# Side-chain replacements in a nanobody directed at a Stephania glutaredoxin domain

Target, a glutaredoxin domain-containing protein from Stephania: MRLLRSGGGDTGVVIFSKSTCCMCHTVKVLFEGIGVHPIVHEIDQISNEGKNIEKALMALAAGSGSTAAVPAVFIGGAYVGSTNEVMSMHLGGSLLPLLL

Starting binder, a 121-residue nanobody: QVQLVESGGGSVQAGGSLRLSCAASGYTDDNYSIAWFRQAPGKGDERVAVIITRFGFTNYADSVKGRFTISQDNAKNTVYLQMNSLKPEDTALYYCASFRYSREHGLTANWGQGTQVTVSS

Modelled complex:
């Protein structure tokens, strides 16, 4: 059975990352291991756009007990979470169905 | 243009309940997330709850777990925050925001204006 392509399309998997973030690499490798190729945006290059993105991501993370804005994972255009949320969905078997 | 309109705020005695609404317009699908935030006087903003609209997944701040429930009505493009067992420390301006990624626009965030909740003892 062929895995449907889901990571390279219009609203597939997108990971916001920083070059210094090891958990961002872990999340990327998780998706690659299940046959998905996420689009990765590194936001730590200095720009006004990067700072605005970081501010929005910090707001999304604020209630999760984390102070880190990344990794931030979007599937189909919707924010799904950071490392812990994605790993929990994977271990619980609910991640792959979101990709279809 | 995406717009978020909050409603349902007001005054209530401690132990009471309120339901806030966040009506979203301008979206053509359910590929976004809605979060509720609150700003109490003299404190920073707190993300109270988030719902991933397409998938129905939810997450809550520890300060409200077991008392608040976020839910959605896709037919009305509306997200609700049911607030039970309210305490005076829940007094704040409550506002919603939506978060979406698209290739055309990147990450976009849209913020509502907020609705005041006051809990008296």
């Amino acid at each position: 059975m062929r895995l449907l392509r889901s990571g390279g399309g219009d609203t597939g998997v997108v990971i916001f990352s920083k070059s210094t973030c090891c958990m961002c690499h872990t999340v990327k490798v998780l998706f690659e291991g299940i046959g998905v190729h996420p689009i990765v945006h590194e936001i730590d290059q200095i720009s006004n756009e990067g700072k605005n993105i970081e501010k929005a991501l910090m707001a999304l993370a604020a209630g999760s007990g984390s102070t880190a804005a990344v990794p931030a994972v979007f599937i189909g255009g919707a924010y799904v979470g950071s490392t812990n949320e994605v790993m929990s969905m994977h271990l619980g078997g609910s991640l792959l169905p979101l990709l279809l | 243009q995406v717009q978020l309109v909050e409603s349902g705020g007001g005054s209530v005695q401690a132990g009471g309940s309120l339901r806030l609404s966040c009506a979203a317009s301008g979206y053509t699908d359910d590929n976004y997330s809605i979060a509720w935030f609150r700003q109490a006087p003299g404190k920073g903003d707190e993300r109270v709850a988030v719902i991933i609209t397409r998938f129905g997944f939810t997450n809550y701040a520890d300060s409200v777990k077991g008392r608040f429930t976020i839910s959605q009505d896709n037919a009305k493009n509306t997200v609700y925050l049911q607030m039970n067992s309210l305490k005076p420390e829940d007094t704040a301006l409550y506002y919603c925001a939506s978060f979406r990624y698209s290739r055309e626009h990147g990450l976009t965030a849209n913020w509502g204006q907020g609705t005041q909740v006051t809990v008296s003892s």

The site on the target was largely hydrophobic, comprising a helix bearing Ala56, Leu57, Ala59 and Leu60, strands bearing Val14, Phe16, His41, Phe74, Tyr79 and Val80, and nearby Gly77 and Leu98. In the starting model, the binder's CDR3 covered the region around Phe74, with its Tyr101 hydrogen-bonded to target His41 and Gly77. CDR1 and CDR2 met Tyr79, Val80 and Leu98, while framework residues rested against the helix.

All structures and binding effects described here were predicted, and none should be taken as an experimental result. Each candidate was built on, and compared with, the best design so far, termed the template. Residues are numbered sequentially along each chain, not by an antibody scheme.

## L107V and A109P

In the binder's CDR3, Leu107 lay against target Leu57 and Phe74, while Ala109 only grazed Ala56. The L107V and A109P pair was predicted to be neutral for binding, and the template was kept. Val107 exchanged Leu57 for Phe16, and Pro109 settled against Ala56, apparently trading one nonpolar fit for an equivalent one.

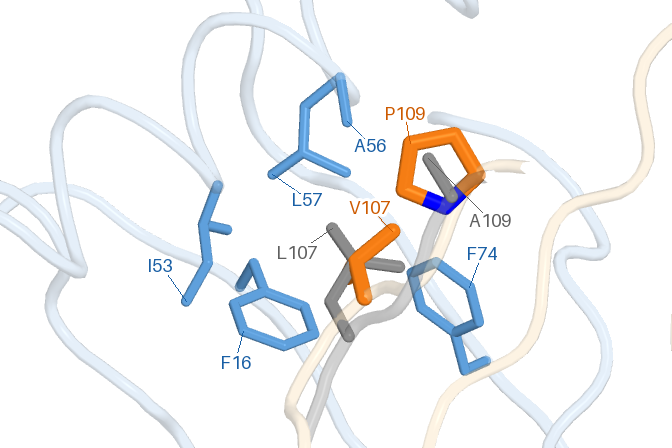
L107V and A109P near target Phe16, Ala56, Leu57 and Phe74, with old side chains in gray, new ones in orange and target residues in blue. The close-ups each come from a single predicted structure, whose polar contacts are dashed; some don't hold up in repeat predictions, and the text doesn't count them.

## V50Y and I52V

In CDR2, binder Val50 made no lasting contact with the target, and Ile52 touched Val80. The models suggested that V50Y with I52V may render the binder far more potent, and this candidate became the template. Tyr50 lay against target Tyr79 and Val80 and hydrogen-bonded to the Val80 backbone, while Val52 preserved the Val80 contact. Binder Asn31 also gained hydrogen bonds to the backbone of Ile75 and Gly76. Tyrosine probably bridged a gap that valine could not, although this candidate alone did not separate the replacements.

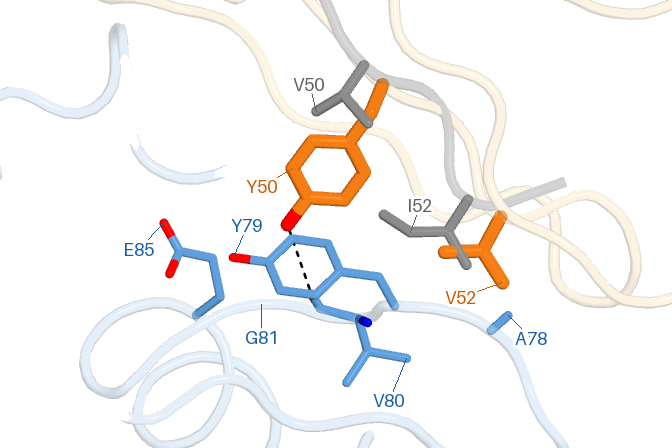
V50Y and I52V beside target Tyr79, Val80 and Gly81.

## Y50M and F99W

Binder Tyr50 held target Tyr79 and Val80, and Phe99 in CDR3 contacted Leu60. In the variant with Y50M and F99W, the predicted hold on the target was weaker, so neither was retained. Met50 kept the nonpolar contacts but lacked the hydrogen bond. Trp99 reached target Ala59 as well as Leu60, while framework Phe37 and Arg47 lost their packing against those residues. The missing hydroxyl, crowding by the indole, or both could have been responsible.

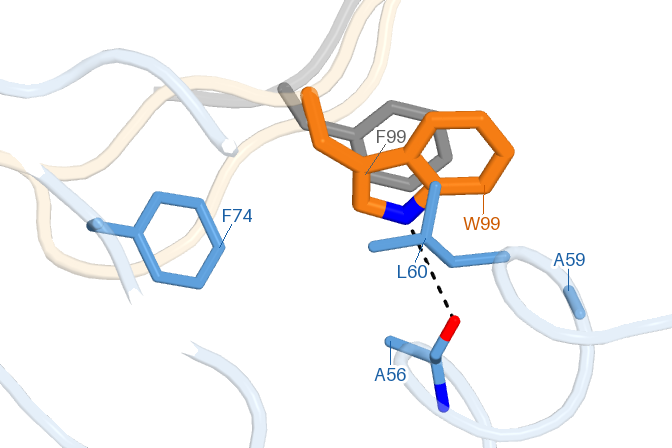
F99W beside target Ala56, Ala59, Leu60 and Phe74.

## H105R

His105, in the binder's CDR3, had no persistent partner on the target. Our calculations indicated that H105R was neutral toward complex formation, and it was not adopted. Arginine likewise found no partner, suggesting that this side chain lay outside the interface.

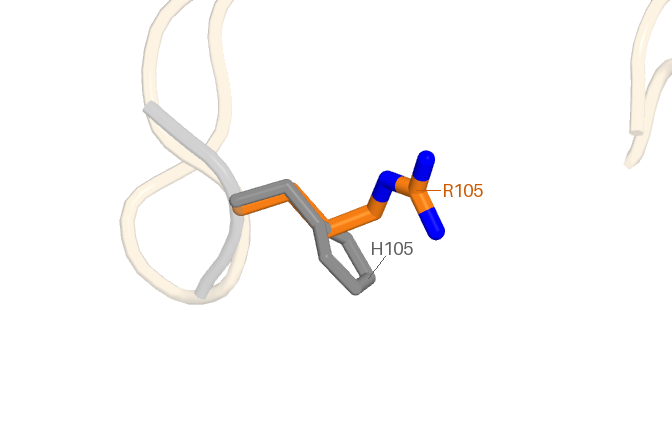
H105R, with no target residue close enough to be drawn.

## R103G

Arg103 of CDR3 leaned against target Gly9. The binder carrying R103G matched the template in predicted binding and did not displace it. Gly103 formed a backbone hydrogen bond to target Asp10, and binder Tyr101 now touched Gly9. The long, charged side chain therefore seemed dispensable.

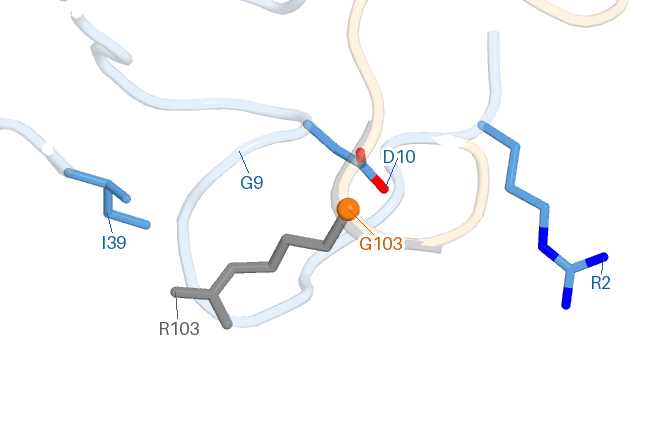
R103G near target Gly9, Asp10 and Ile39.

## G106Y

Gly106 in CDR3 had no side chain and no regular contact with the target. G106Y gave what was likely a better binder according to the calculations, and it entered the template. The new ring nestled among target Phe16, His41, Ile46 and Ile53. It probably covered a mostly nonpolar patch that glycine had left exposed, extending the surface already engaged by binder Tyr101.

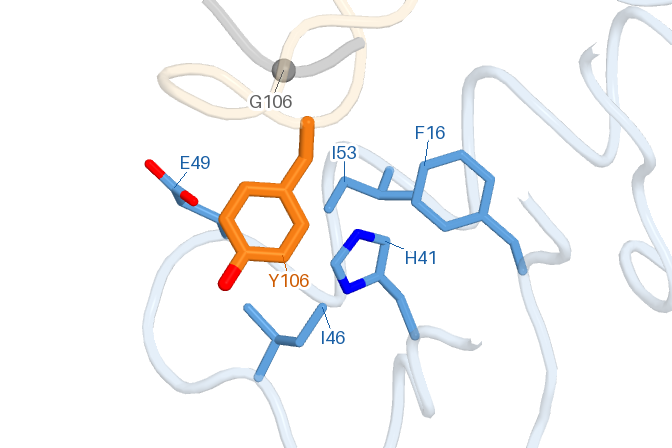
G106Y among target Phe16, His41, Ile46 and Ile53.

## S102G

Ser102, also in CDR3, did not consistently touch the target. S102G was predicted to be strongly unfavorable for binding and was discarded. Glycine made no contact either, but the binder shifted on the target: its Arg100 lost a hydrogen bond to the Gly76 backbone, and its framework contacts around target Gly63 were rearranged. Direct contacts at position 102 could not explain the result, though added flexibility beside Tyr101 may have unsettled the loop.

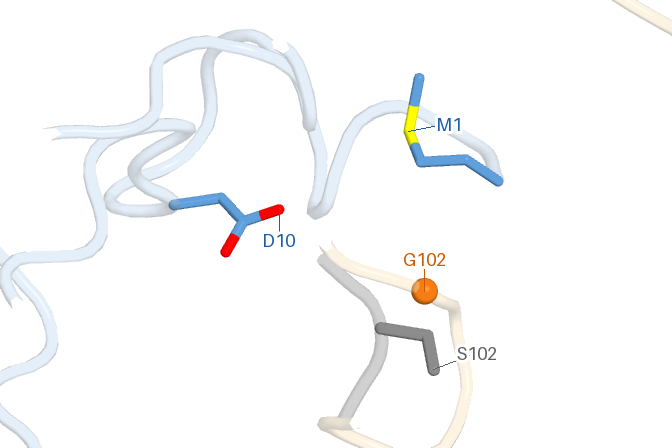
S102G near target Met1 and Asp10.

## R103P

In the current template, binder Arg103 merely brushed target Gly8, Gly9, Asp10 and Ile39. Modelling suggested that R103P may leave the binder equally potent, so arginine stayed. Proline made no sustained contact, and binder Asp29 came close to the similarly charged target Asp10. Tolerance of both glycine and proline implied that little depended on position 103.

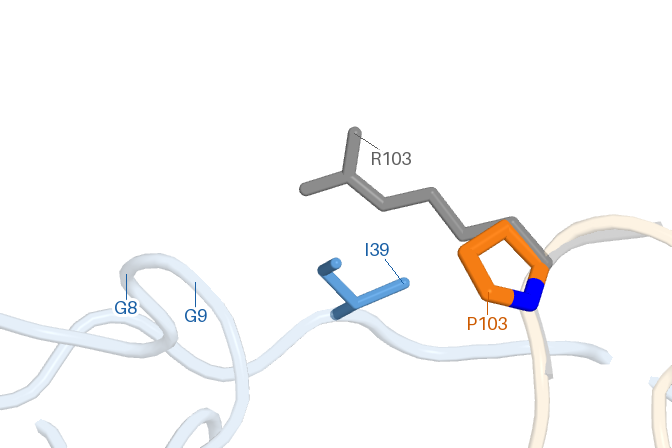
R103P near target Gly8, Gly9 and Ile39.

## S33T

Ser33 in CDR1 touched target Tyr79 and hydrogen-bonded to its backbone. In the S33T variant, the computed hold on the target was stronger, and the replacement was carried forward. Threonine made the same contacts, so these did not explain the gain. Its extra methyl group may have tightened the fit or steadied the hydroxyl in a bonding orientation.

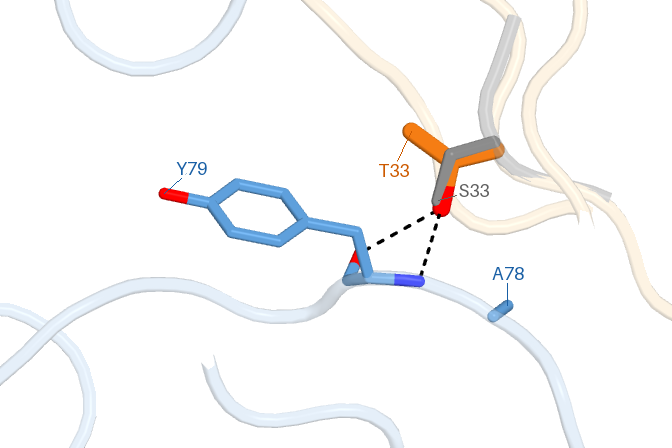
S33T beside target Ala78 and Tyr79.

## Y50V

Binder Tyr50 supplied both packing against target Tyr79 and Val80 and a hydrogen bond to the Val80 backbone. Our calculations indicated that the reversion Y50V greatly disfavored complex formation, and tyrosine was kept. Valine fell out of contact, and binder Asn31 lost its bond to the Ile75 backbone. This single replacement isolated position 50 and suggested that tyrosine had supplied much of the earlier CDR2 gain.

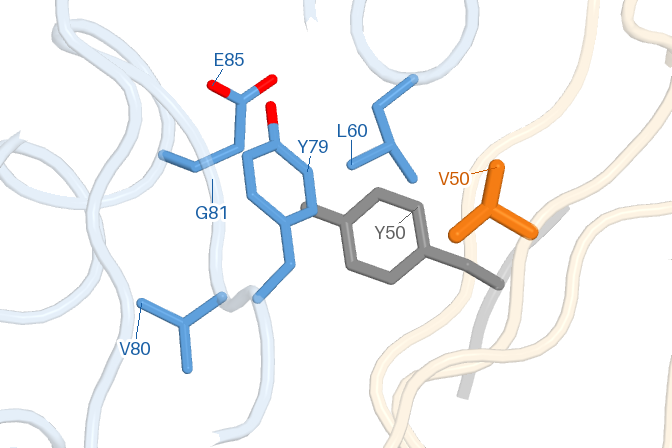
Y50V near target Tyr79, Val80 and Gly81.

## Y106G

Tyr106 of CDR3 occupied the patch formed by target Phe16, His41, Ile46 and Ile53. The binder carrying Y106G underperformed the template in predicted binding and was set aside. Glycine left the patch vacant, and binder Phe55 and Phe57 lost contact with target Ile75 and Val80, respectively. The result mirrored G106Y and supported the value of covering this surface.

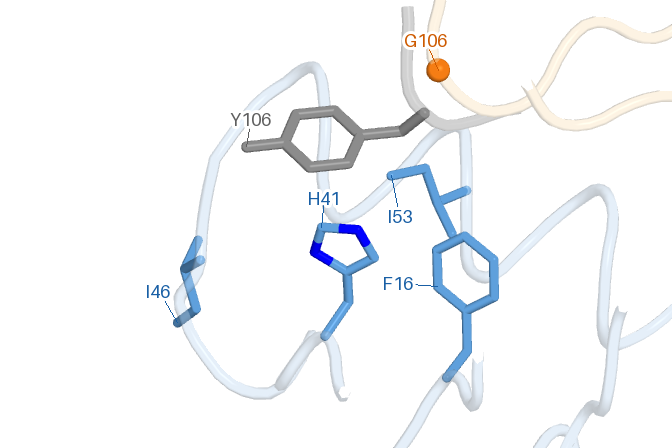
Y106G beside target Phe16, His41, Ile46 and Ile53.

## L107I

Leu107 in CDR3 now rested among target Ile53, Ala56, Leu57 and Phe74. L107I was computed to be roughly on par with the template, which kept its leucine. Isoleucine gave up Ile53 and reached Phe16, retaining the other contacts. This hydrophobic hollow appeared to accept differently branched aliphatic side chains.

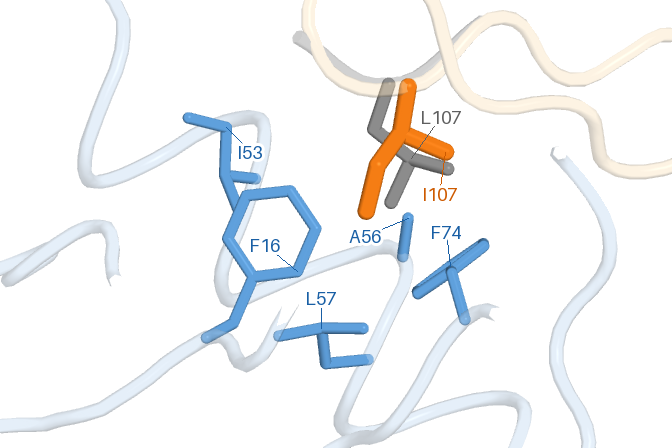
L107I among target Phe16, Ile53, Ala56, Leu57 and Phe74.

## T33S and R100Q

Binder Thr33 engaged target Tyr79, while Arg100 in CDR3 hydrogen-bonded to the Gly76 backbone and lay against Gly77. Together, T33S and R100Q were predicted to be unfavorable for binding, and both were rejected. Ser33 preserved the Tyr79 contacts, but Gln100 lost the hydrogen bond and only skimmed Phe74 and Gly77. Since serine had already fared less well than threonine, the cost of losing arginine remained uncertain.

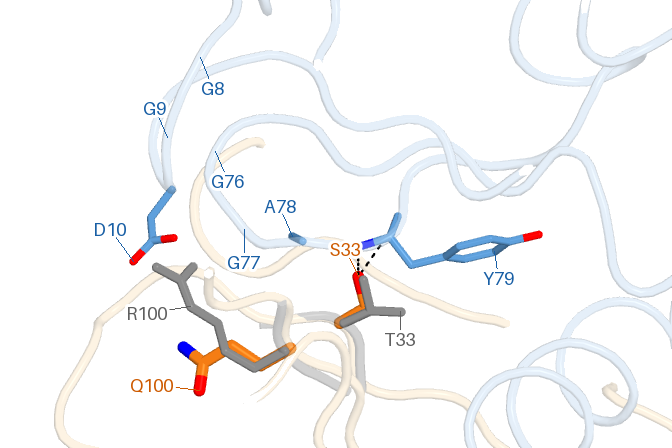
T33S and R100Q near target Gly76, Gly77, Ala78 and Tyr79.

## D29S

Asp29 in CDR1 formed no stable contact with the target. The models suggested that D29S may leave potency about the same, and it was not taken up. Serine also stayed clear of the target, and although binder Phe55 lost contact with Ile75, removing the negative charge seemed to matter little.

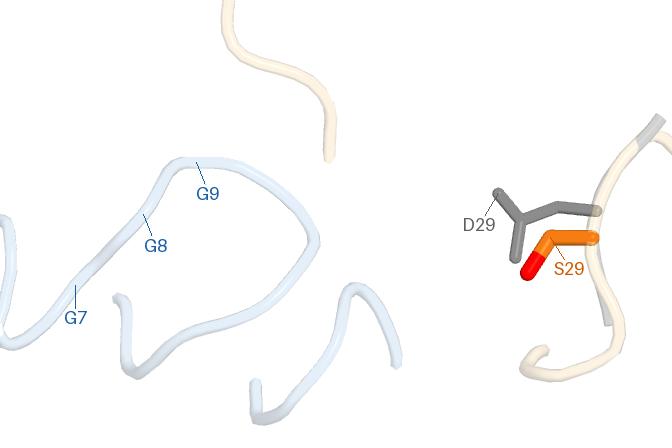
D29S near target Gly7, Gly8 and Gly9.

## Y32L and F99V

Tyr32 in CDR1 lay just within reach of target Ala78, and binder Phe99 contacted Leu60. In the variant with Y32L and F99V, the modelled hold was weaker, and the template stood. Both new residues kept those partners, and binder Arg47 and Asn59 even gained hydrogen bonds to the target. The contacts thus offered no clear explanation, although losing either aromatic ring might have loosened the loops.

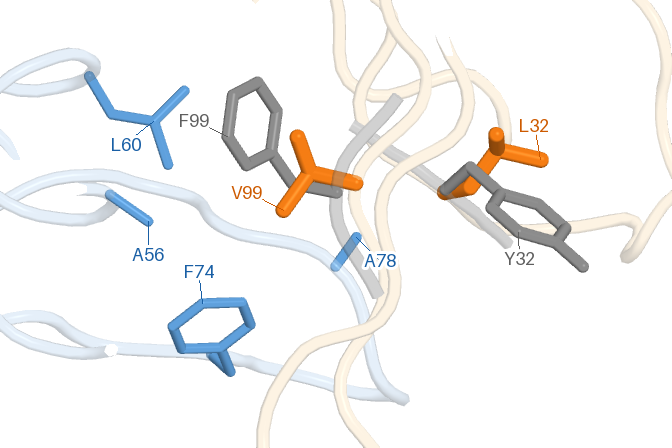
Y32L and F99V near target Ala56, Leu60, Phe74 and Ala78.

## V52W and F99M

Binder Val52 touched target Val80, and Phe99 touched Leu60. Our calculations indicated that V52W with F99M strongly disfavored complex formation, so neither was kept. Trp52 spread across target Ile75, Ala78, Val80 and Leu98, and Met99 added Ala56 and Phe74. However, binder Phe55 lost Ile75 and Phe57 lost Val80. The indole may have displaced its CDR2 neighbors, though a contribution from methionine could not be excluded.

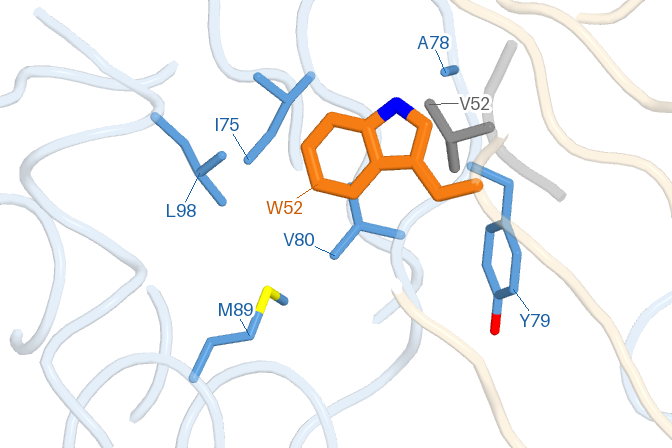
V52W among target Ile75, Ala78, Val80 and Leu98.

## V52Y

Val52 in CDR2 had target Val80 as its partner. The binder carrying V52Y alone fell far short of the template in predicted binding and was discarded. Tyr52 reached target Ala78, Val80 and Leu98, but binder Phe55 and Phe57 lost the same contacts as with tryptophan, and Arg100 lost its bond to Gly76. An aromatic ring was probably too large for this space, disrupting more than it added.

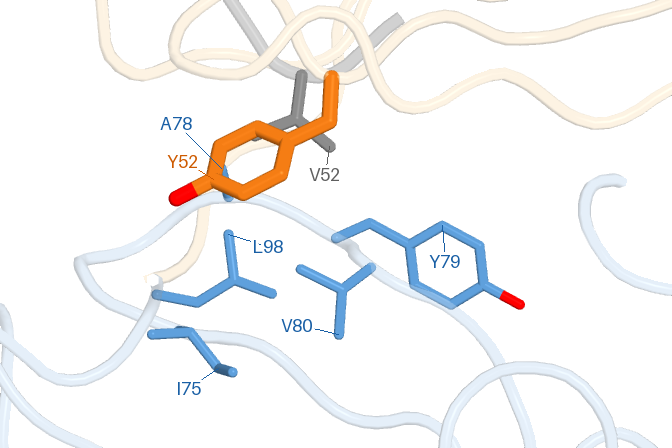
V52Y beside target Ala78, Val80 and Leu98.

## F57Y

Phe57 in CDR2 lay against target Val80 and Met89. F57Y gave a binder predicted to be comparable to the template, and phenylalanine was retained. Tyrosine kept Met89 but lost Val80, and its hydroxyl found no hydrogen-bond partner on the target, apparently offering no advantage.

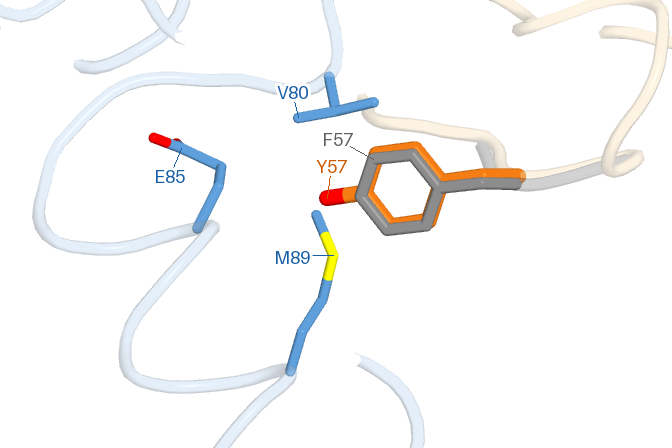
F57Y near target Val80, Glu85 and Met89.

## The resulting design and the preferences of the target

The best design overall carried S33T, V50Y, I52V and G106Y. It was predicted to bind far better than the starting nanobody, with a confidently modelled interface.

Final binder: QVQLVESGGGSVQAGGSLRLSCAASGYTDDNYTIAWFRQAPGKGDERVAYIVTRFGFTNYADSVKGRFTISQDNAKNTVYLQMNSLKPEDTALYYCASFRYSREHYLTANWGQGTQVTVSS

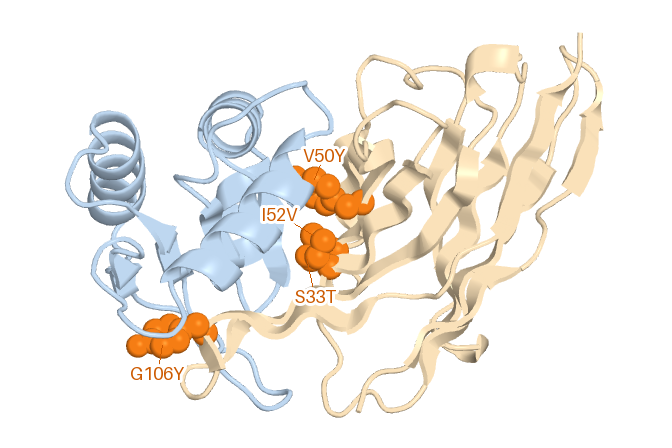
The final complex, with the target in pale blue, the binder in pale orange and side chains that differ from the start as orange spheres.

Along the target's Tyr79–Val80 strand, the predictions favored side chains that combined packing with a hydrogen bond to the backbone: tyrosine at binder position 50 and threonine at 33. Beside them, position 52 suited a compact aliphatic residue such as valine, leaving room for Phe55 and an aromatic ring at 57.

On the surface around target Phe16, His41 and Phe74, the predictions favored tyrosine at binder position 106 and either leucine or isoleucine at 107. Tyr101 and framework Phe37 and Arg47 also contributed to the modelled interface but were never varied. Binder Tyr32, Phe99 and Arg100 were prudent to keep, although they were replaced only in pairs of changes. Positions 29, 103 and 105 tolerated the replacements tried.

The models argued against bulky aromatics at 52, against removing the rings at 50 or 106, and against glycine at 102. New contacts appeared most useful where they filled vacant surface without displacing those already in place.